Mutating an antibody Fv against CutA

The target is the divalent-cation tolerance protein CutA from a Marinimicrobia bacterium: MTIVSYILLQSTTDSLSIAKNLSKKLVDKKLSPCVHIIHSPNTYYKWEGETISTKEYIILIKTNNLNKEKIISLLNKEHNYNNPEILSRSFTIESKDYIKWFDKELNE

The starting Fv, with heavy (HC) and light (LC) chains each numbered sequentially: VH: QVKLQQSGAEFVKAGASVKLSCKTSGYNFTKQRMHWVKQSPGQGLEWIGEIVPVQDVINYNQKFKGKATLTVDKSSSTAYMHLNSLTSEDSAVYYCTSRYRVLYSWGQGTTVTVSS VL: DIELTQSPLSLPVSLGDQASISCTSSQSFLYEDYNTDVHWYLQKPGQSPKLLIYTISNRASGVPDRFSGSGSGTDFTLKISRVEAADLGIYFCSQYIEDFLTFGGGTKLEIK

Co-folded model of the target and the binder:
Amino acid sequence: MTIVSYILLQSTTDSLSIAKNLSKKLVDKKLSPCVHIIHSPNTYYKWEGETISTKEYIILIKTNNLNKEKIISLLNKEHNYNNPEILSRSFTIESKDYIKWFDKELNE
Amino acid sequence: QVKLQQSGAEFVKAGASVKLSCKTSGYNFTKQRMHWVKQSPGQGLEWIGEIVPVQDVINYNQKFKGKATLTVDKSSSTAYMHLNSLTSEDSAVYYCTSRYRVLYSWGQGTTVTVSS
Amino acid sequence: DIELTQSPLSLPVSLGDQASISCTSSQSFLYEDYNTDVHWYLQKPGQSPKLLIYTISNRASGVPDRFSGSGSGTDFTLKISRVEAADLGIYFCSQYIEDFLTFGGGTKLEIK
């Protein structure tokens, strides 16, 4: 018995073109029914011993546990960072009609 | 450390085409942003465009669409820029510069001289 | 789209002087720190540009601490506290936003 759980995958890039191309490919391959690109104008982290602030694009990928590993593989293959951020977290869909659409766009 | 080696000087007639190369070493080529930059005599730096080899993404400055074509050869870690229909206004030094995250590395430049 | 206006175009100095170069972006933003991808380069005679300052104020490896960068919004400044002969050349600023790279017009730092 396979339990379907919904997950949100997150990655970050400094390239709008990379973010757009990844997002389009994920939807076209039915790996995610919906991908958000969120502009992060101020992303703080250590670089060569200094705290810097850079502009990033956050890619939020809605999917399920069955497609997770395919998405991680695609991100590692096509991301422009050597060590990209790839995070996951679970979520619950609260709308029955949205669940029907969501599942259709991944499995149907 | 990233190292960029550009092709040698070009002396060409107006109306001709030229293909410039930028060979890279010391980094993961497919993950870089490869920019091309024009520097005319007595003028500043002008961005031509970029190519990101991991996805073959190309972004041009609109001024150079139709003039410049950017390509890469991933197996040789080499970026190319083709300039067509050359005029005297295309006489300049052309740089490739590689960006990874916040750092830029510059090639030595290629001088293109267009004669009438 | 985005233009960077650099001033002055020529900056004659004596060795040991303080020098200041400004770079102003034409793009106005509601968010103070949106323009963090601002870099400074030095091009010495007969050489290619070399990165000097990245992300407004961070010195690249090997750059002496007499170089400092600052700014926010649309206005950015490079300062040299005591000019040395090795600092002579042309200084450029750059800005990279939404897959578009633009450069300032350059400032020639030269001896009086």

Every structure and binding outcome here is predicted by computation, not measured.

Trial 1. Together, the LC mutations aspartate 33 to asparagine, glutamate 98 to aspartate and aspartate 99 to histidine are predicted to spare affinity. LC His99 rests against target Ser17 without the aspartate's hydrogen bonds, and the shorter LC Asp98 only grazes target Leu16. A new backbone hydrogen bond from LC Asn33 to target Asn42 may compensate. The starting design remains the current lead.

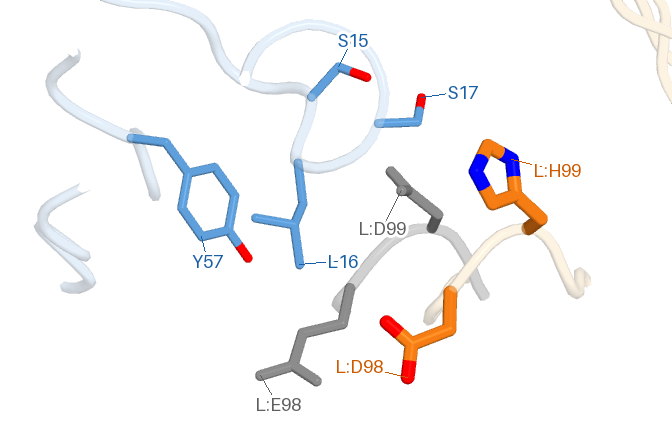
LC aspartate 99 to histidine and glutamate 98 to aspartate near target Leu16 and Ser17, with old side chains gray, new ones orange and target residues blue. Only one of the repeated predictions is pictured each time, with dashes for its possible hydrogen bonds; only those that persist from model to model count as bonds in the text.

Trial 2. The HC leucine 103 to glutamine substitution is predicted to enhance affinity. Both side chains lie against target Trp47, so the local contacts do not explain the gain, although this CDR-H3 position may prefer a polar residue. This variant becomes the current lead.

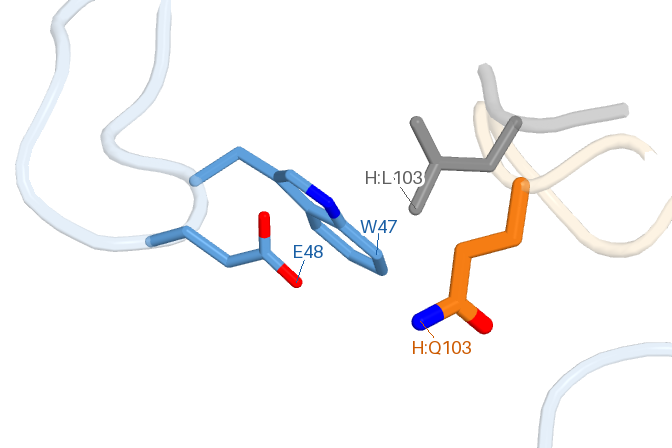
HC leucine 103 to glutamine beside target Trp47 and Glu48.

Trial 3. Here's my read of the predictions for HC arginine 33 to tyrosine with LC asparagine 58 to histidine and aspartate 99 to glutamate: probably no real difference. HC Tyr33 hydrogen-bonds to target Ser15 but no longer to Ser17, which LC Glu99 still engages. LC His58 trades a bond to the target Ser53 backbone for contact with Ile52. Nothing is carried forward.

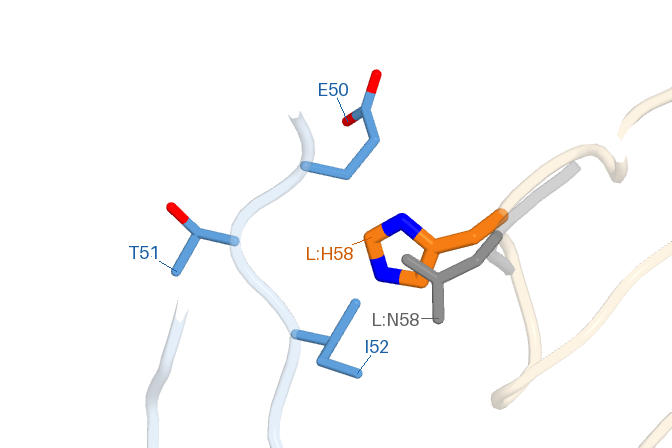
LC asparagine 58 to histidine near target Glu50 and Ile52, with the old binder laid onto the new pose.

Trial 4. The HC mutations lysine 31 to aspartate, arginine 99 to glycine and arginine 101 to glutamate are predicted to compromise affinity severely. No reliable pose emerges. In the current lead, HC Lys31 bonds to the target backbone at Asn76 and His79, HC Arg99 pairs with target Asp14, and HC Arg101 lies against target Trp47 and Tyr81. Stripping these positive charges and adding negative ones probably suits a surface bearing Asp14 and Glu56 poorly. All are discarded.

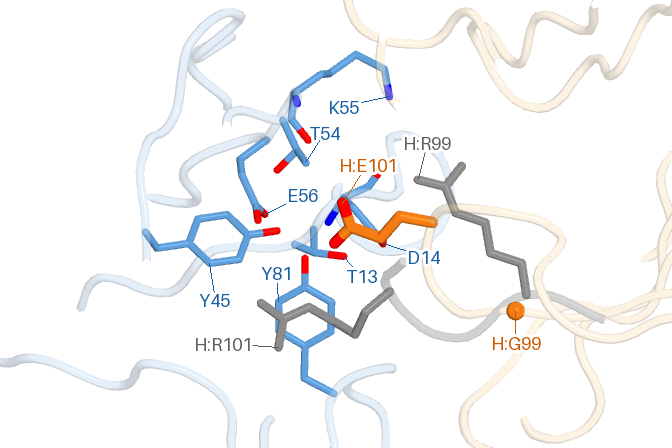
HC arginine 101 to glutamate and arginine 99 to glycine near target Asp14, Glu56 and Tyr81, with the variant laid onto the earlier design's pose.

Trial 5. Substituting HC lysine 31 to arginine, HC valine 102 to histidine and LC asparagine 58 to histidine is predicted to enhance affinity. HC Arg31 keeps lysine's backbone bonds and extends to target Tyr81 and Asn82, plausibly because its guanidinium donates hydrogen bonds in more directions. HC His102 stays against target Trp47 and bonds to Tyr45, which valine's side chain cannot do. LC His58 adds contact with target Ile52. All three enter the current lead.

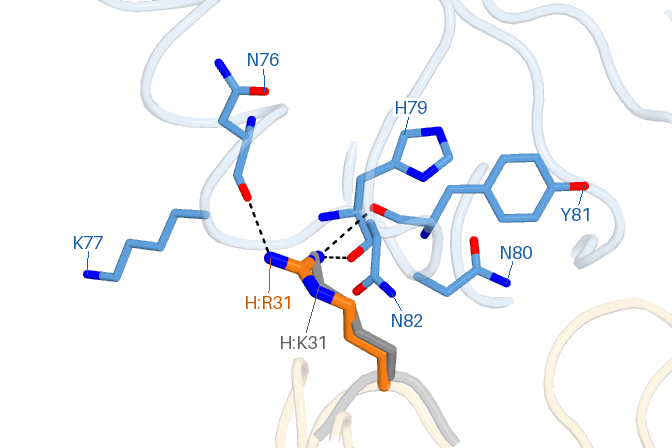
HC lysine 31 to arginine along target Asn76 to Asn82.

Trial 6. My read of the model for HC asparagine 28 to phenylalanine, HC arginine 31 to tyrosine and LC tyrosine 54 to alanine: probably a loss in affinity. The new aromatic rings both touch target Asn82, but HC Tyr31 makes none of arginine's hydrogen bonds, and bulk may be a poor replacement. LC Ala54, in the framework, also gives up faint contact with target Trp47 and Ile52. The current lead stands.

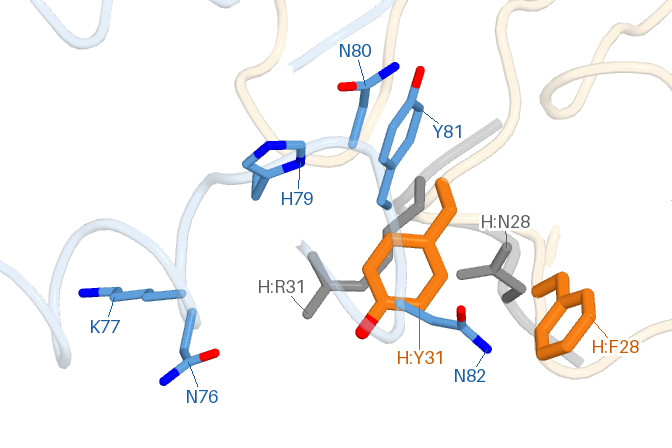
HC arginine 31 to tyrosine and asparagine 28 to phenylalanine near target Asn80, Tyr81 and Asn82.

Trial 7. The HC mutations arginine 33 to glutamine, glutamine 55 to leucine and histidine 102 to valine are expected to compromise affinity. HC Leu55 fits against the target's helices but cannot reproduce glutamine's hydrogen bonds to Asn21 and the Glu78 backbone. HC Val102 loses the bond to target Tyr45, and HC Gln33 the bond to target Ser17. These polar losses may add up, and none of the mutations is kept.

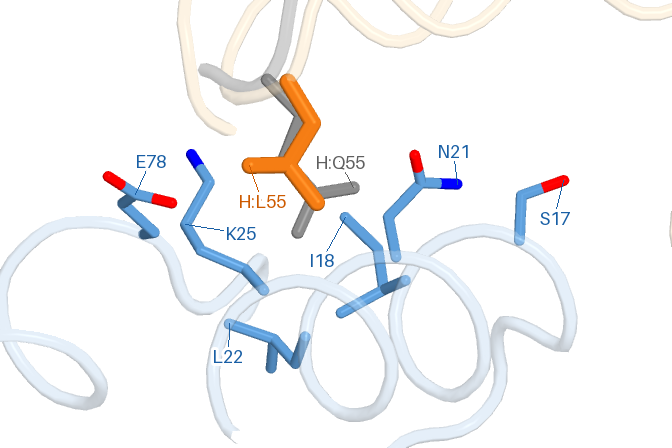
HC glutamine 55 to leucine among target Ile18, Asn21 and Glu78.

Trial 8. The HC arginine 31 to asparagine substitution is predicted to reduce affinity. Asparagine bonds to the target backbone at His79 and Asn80 but misses Asn76, Tyr81 and Asn82. Made alone, this mutation shows that position 31 matters, probably through arginine's reach and charge. Arginine stays.

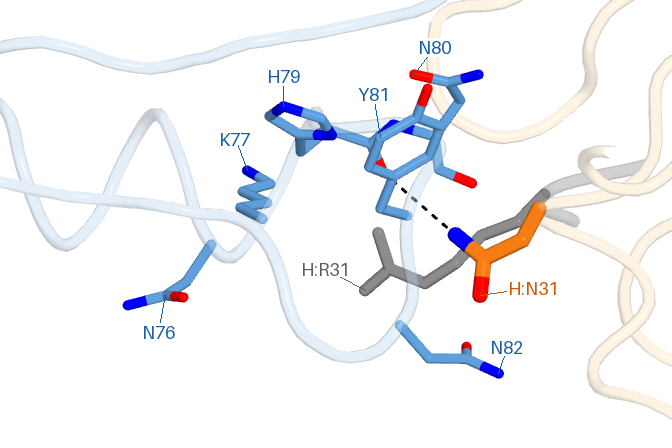
HC arginine 31 to asparagine beside target His79 and Asn80.

Trial 9. Here's my read on the modelled HC tyrosine 27 to serine mutation: probably no real difference. This CDR-H1 tyrosine only brushes target Asn82, so little appears to be lost when serine makes no lasting contact. The current lead is unchanged.

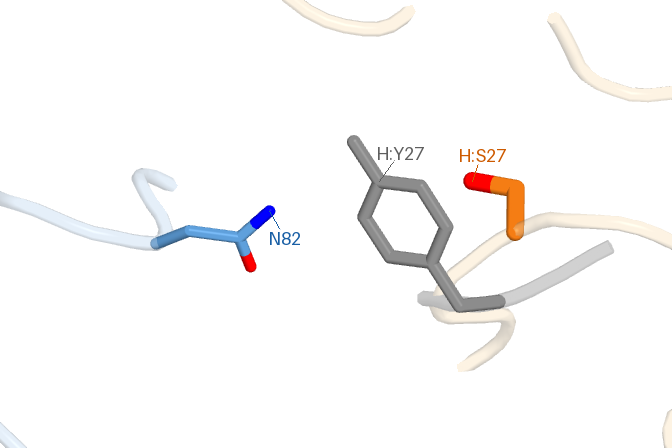
HC tyrosine 27 to serine near target Asn82.

Trial 10. The mutations HC valine 52 to isoleucine, LC tyrosine 34 to glutamate and LC asparagine 35 to serine are predicted to boost affinity. The larger HC Ile52 turns a marginal touch on target Ile18 into proper hydrophobic contact. In CDR-L1, LC Glu34 stays against target Pro41, while LC Ser35 preserves hydrogen bonds to target Pro41, Asn42 and Ser53. The credit cannot be divided, and all three join the current lead.

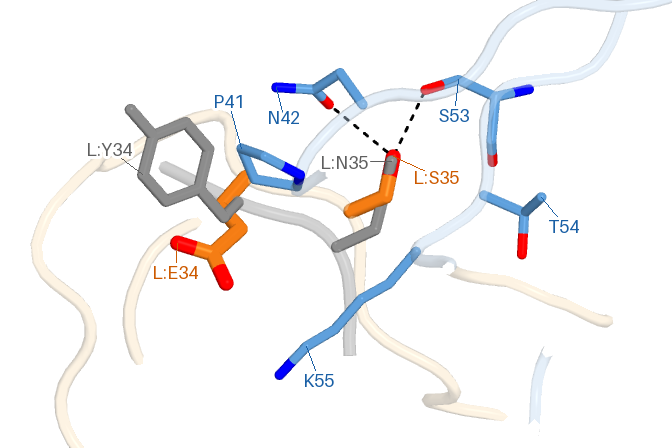
LC asparagine 35 to serine and tyrosine 34 to glutamate near target Pro41, Asn42 and Ser53.

Trial 11. Substituting HC arginine 31 to glycine, HC arginine 101 to glycine and LC tyrosine 54 to asparagine is predicted to reduce affinity sharply. Without side chains, HC 31 loses nearly all contact with the target's Asn76 to Asn82 stretch, and HC 101 with Trp47 and Tyr81. Neighboring HC Tyr100 also releases target Tyr81 and Asn82, suggesting that the arginines anchor this whole patch. LC Asn54 makes no lasting contact. The variant is dropped.

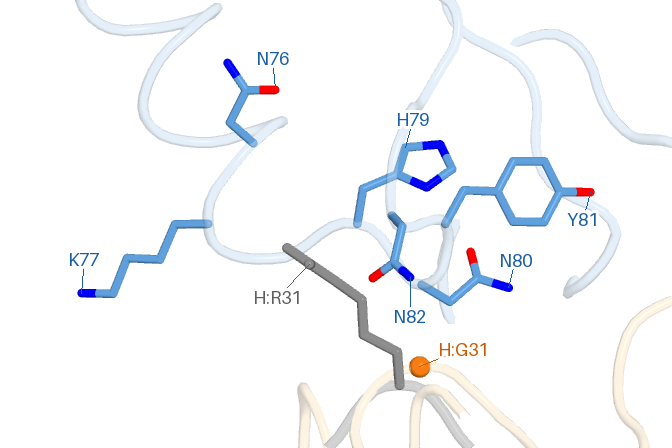
HC arginine 31 to glycine along target Asn76 to Asn82.

Trial 12. My read of the predictions for HC threonine 30 to isoleucine and arginine 33 to glutamine, with LC aspartate 33 to asparagine and tyrosine 96 to arginine: probably a gain in affinity. HC Gln33 abandons target Asp14, but LC Arg96 now bonds to its backbone and HC Arg99 takes over the salt bridge. Asp14 thus seems able to change partners. LC Asn33 adds a backbone bond to target Asn42, while HC 30 stays out of contact. All four pass into the current lead.

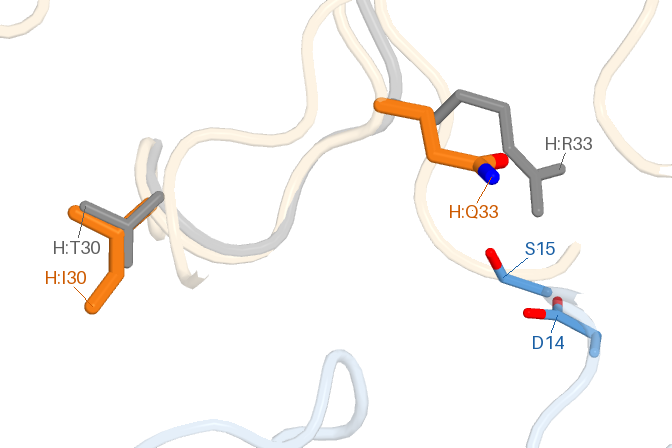
HC arginine 33 to glutamine and threonine 30 to isoleucine, with target Asp14 and Ser15.

Trial 13. The HC valine 57 to isoleucine and LC aspartate 37 to glutamate mutations are predicted to boost affinity. In CDR-H2, valine touches target Asn21, whereas isoleucine also covers Ser17 and Ile18. Fuller coverage of this helix is the likelier cause, since neither acid at LC 37 holds a contact here. Both are carried forward.

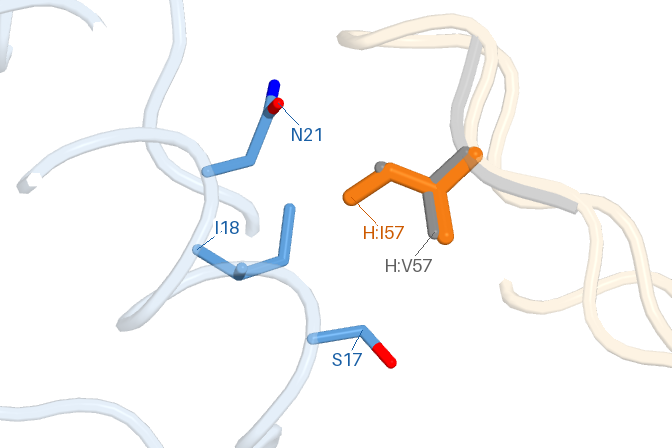
HC valine 57 to isoleucine against target Ser17, Ile18 and Asn21.

Trial 14. Substituting HC arginine 31 to glycine, along with LC tyrosine 31 to tryptophan, serine 35 to threonine and histidine 58 to tyrosine, is expected to reduce affinity. LC Trp31 gains a hydrogen bond to target His39, LC Thr35 keeps serine's bonds, and LC Tyr58 swaps a bond to target Glu50 for one to the Ser53 backbone. Losing the HC Arg31 network probably outweighs any benefit. The current lead stands.

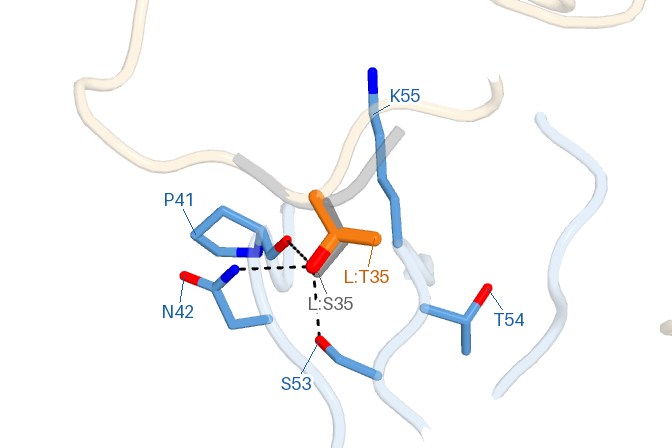
LC serine 35 to threonine among target Pro41, Asn42, Ser53 and Thr54.

Trial 15. Here's my read on the modelled LC mutations leucine 30 to phenylalanine, phenylalanine 100 to leucine and leucine 101 to threonine: probably a loss in affinity. None of these positions holds a target contact before or after, so direct contacts offer no explanation. They may instead support the shapes of CDR-L1 and CDR-L3. None is kept.

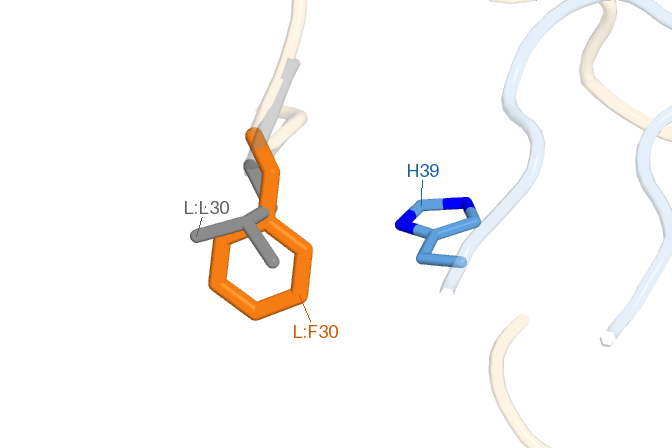
LC leucine 30 to phenylalanine, with target His39.

Trial 16. The HC glutamine 55 to tyrosine and LC tyrosine 54 to methionine mutations are predicted to compromise affinity. HC Tyr55 touches the same helical residues and bonds to the target Glu78 side chain, but loses the bonds to Asn21 and the Glu78 backbone. LC Met54 keeps target Trp47 but lets go of Ile52. Either loss could be responsible, and both mutations are set aside.

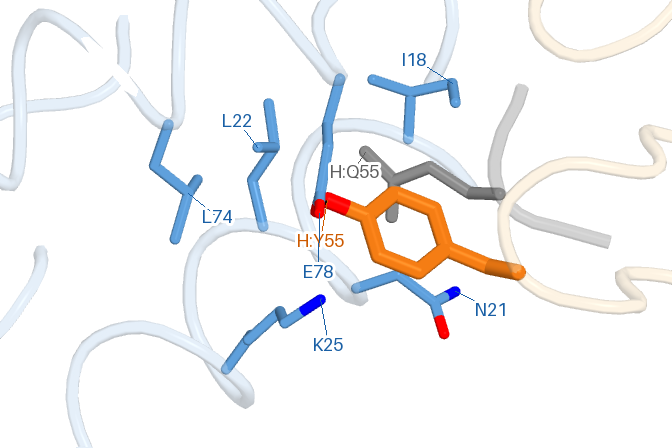
HC glutamine 55 to tyrosine among target Ile18, Asn21, Leu22 and Glu78.

Trial 17. The HC glutamine 55 to aspartate and LC serine 35 to asparagine substitutions are predicted to reduce affinity. HC Asp55 keeps the bond to target Asn21, but loses Leu22 and the Glu78 backbone bond, and its charge probably repels nearby Glu78. LC Asn35 still engages target Pro41 and Ser53 but no longer Asn42. The current lead is unchanged.

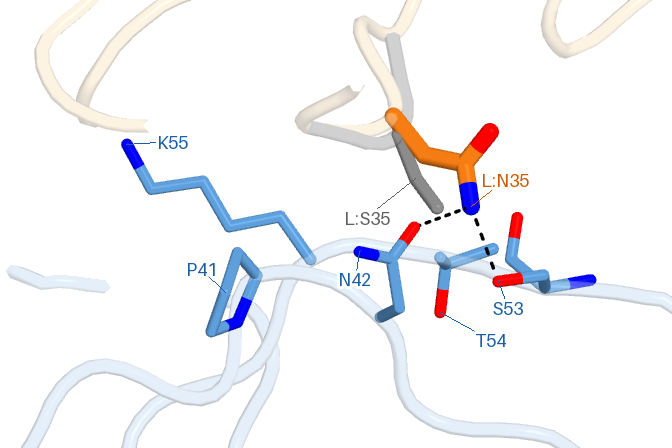
LC serine 35 to asparagine near target Pro41, Asn42 and Ser53.

Trial 18. My read of the model for HC aspartate 56 to glutamate and glutamine 103 to serine: probably no real difference. Neither acid at HC 56 engages the target. HC Ser103 only skims target Trp47, suggesting that glutamine's contact there is dispensable. Neither mutation is carried forward.

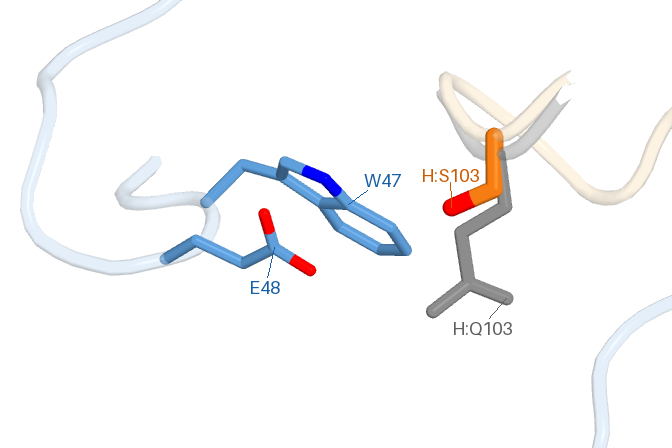
HC glutamine 103 to serine beside target Trp47 and Glu48.

The best design overall comes from trial 13, with a confidently modelled interface and predicted binding far better than at the start: VH: QVKLQQSGAEFVKAGASVKLSCKTSGYNFIRQQMHWVKQSPGQGLEWIGEIIPVQDIINYNQKFKGKATLTVDKSSSTAYMHLNSLTSEDSAVYYCTSRYRHQYSWGQGTTVTVSS VL: DIELTQSPLSLPVSLGDQASISCTSSQSFLYENESTEVHWYLQKPGQSPKLLIYTISHRASGVPDRFSGSGSGTDFTLKISRVEAADLGIYFCSQRIEDFLTFGGGTKLEIK

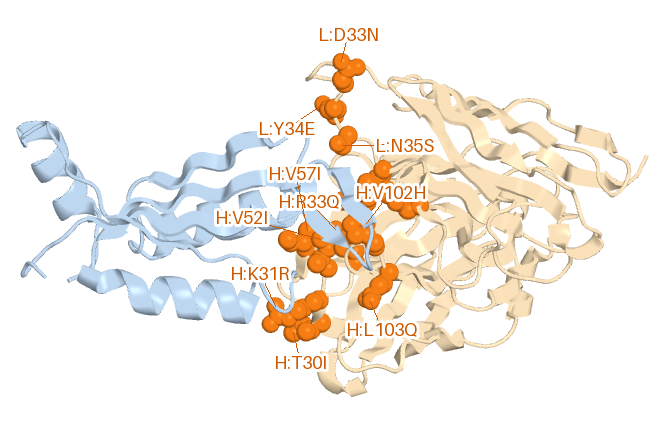
The final complex, with the target pale blue, the binder pale orange and side chains that differ from the start as orange spheres.

The predictions favor long, positive side chains at three places: HC Arg31 along the target's Asn76 to Asn82 stretch, HC Arg99 at target Asp14, and HC Arg101 against target Trp47 and Tyr81, paired with Glu56. Only Arg31 is tested alone. Beside them, the models favor histidine at HC 102 for target Tyr45 and Trp47, and a polar residue over leucine at HC 103.

On the target's helices, they favor isoleucines at HC 52 and 57 covering Ile18, and a neutral glutamine at HC 55 bonding to Asn21 and the Glu78 backbone. From the light chain, the preferred design offers a small hydroxyl at LC 35 for target Pro41, Asn42 and Ser53, with LC Tyr54 and His58 against target Ile52.

The predictions argue against shortening HC Arg31, removing the arginines together, placing an acid beside target Glu78, or trading hydrogen bonds for bulk. They also caution against changing LC 30, 100 and 101 together, even though these make no lasting contact with the target.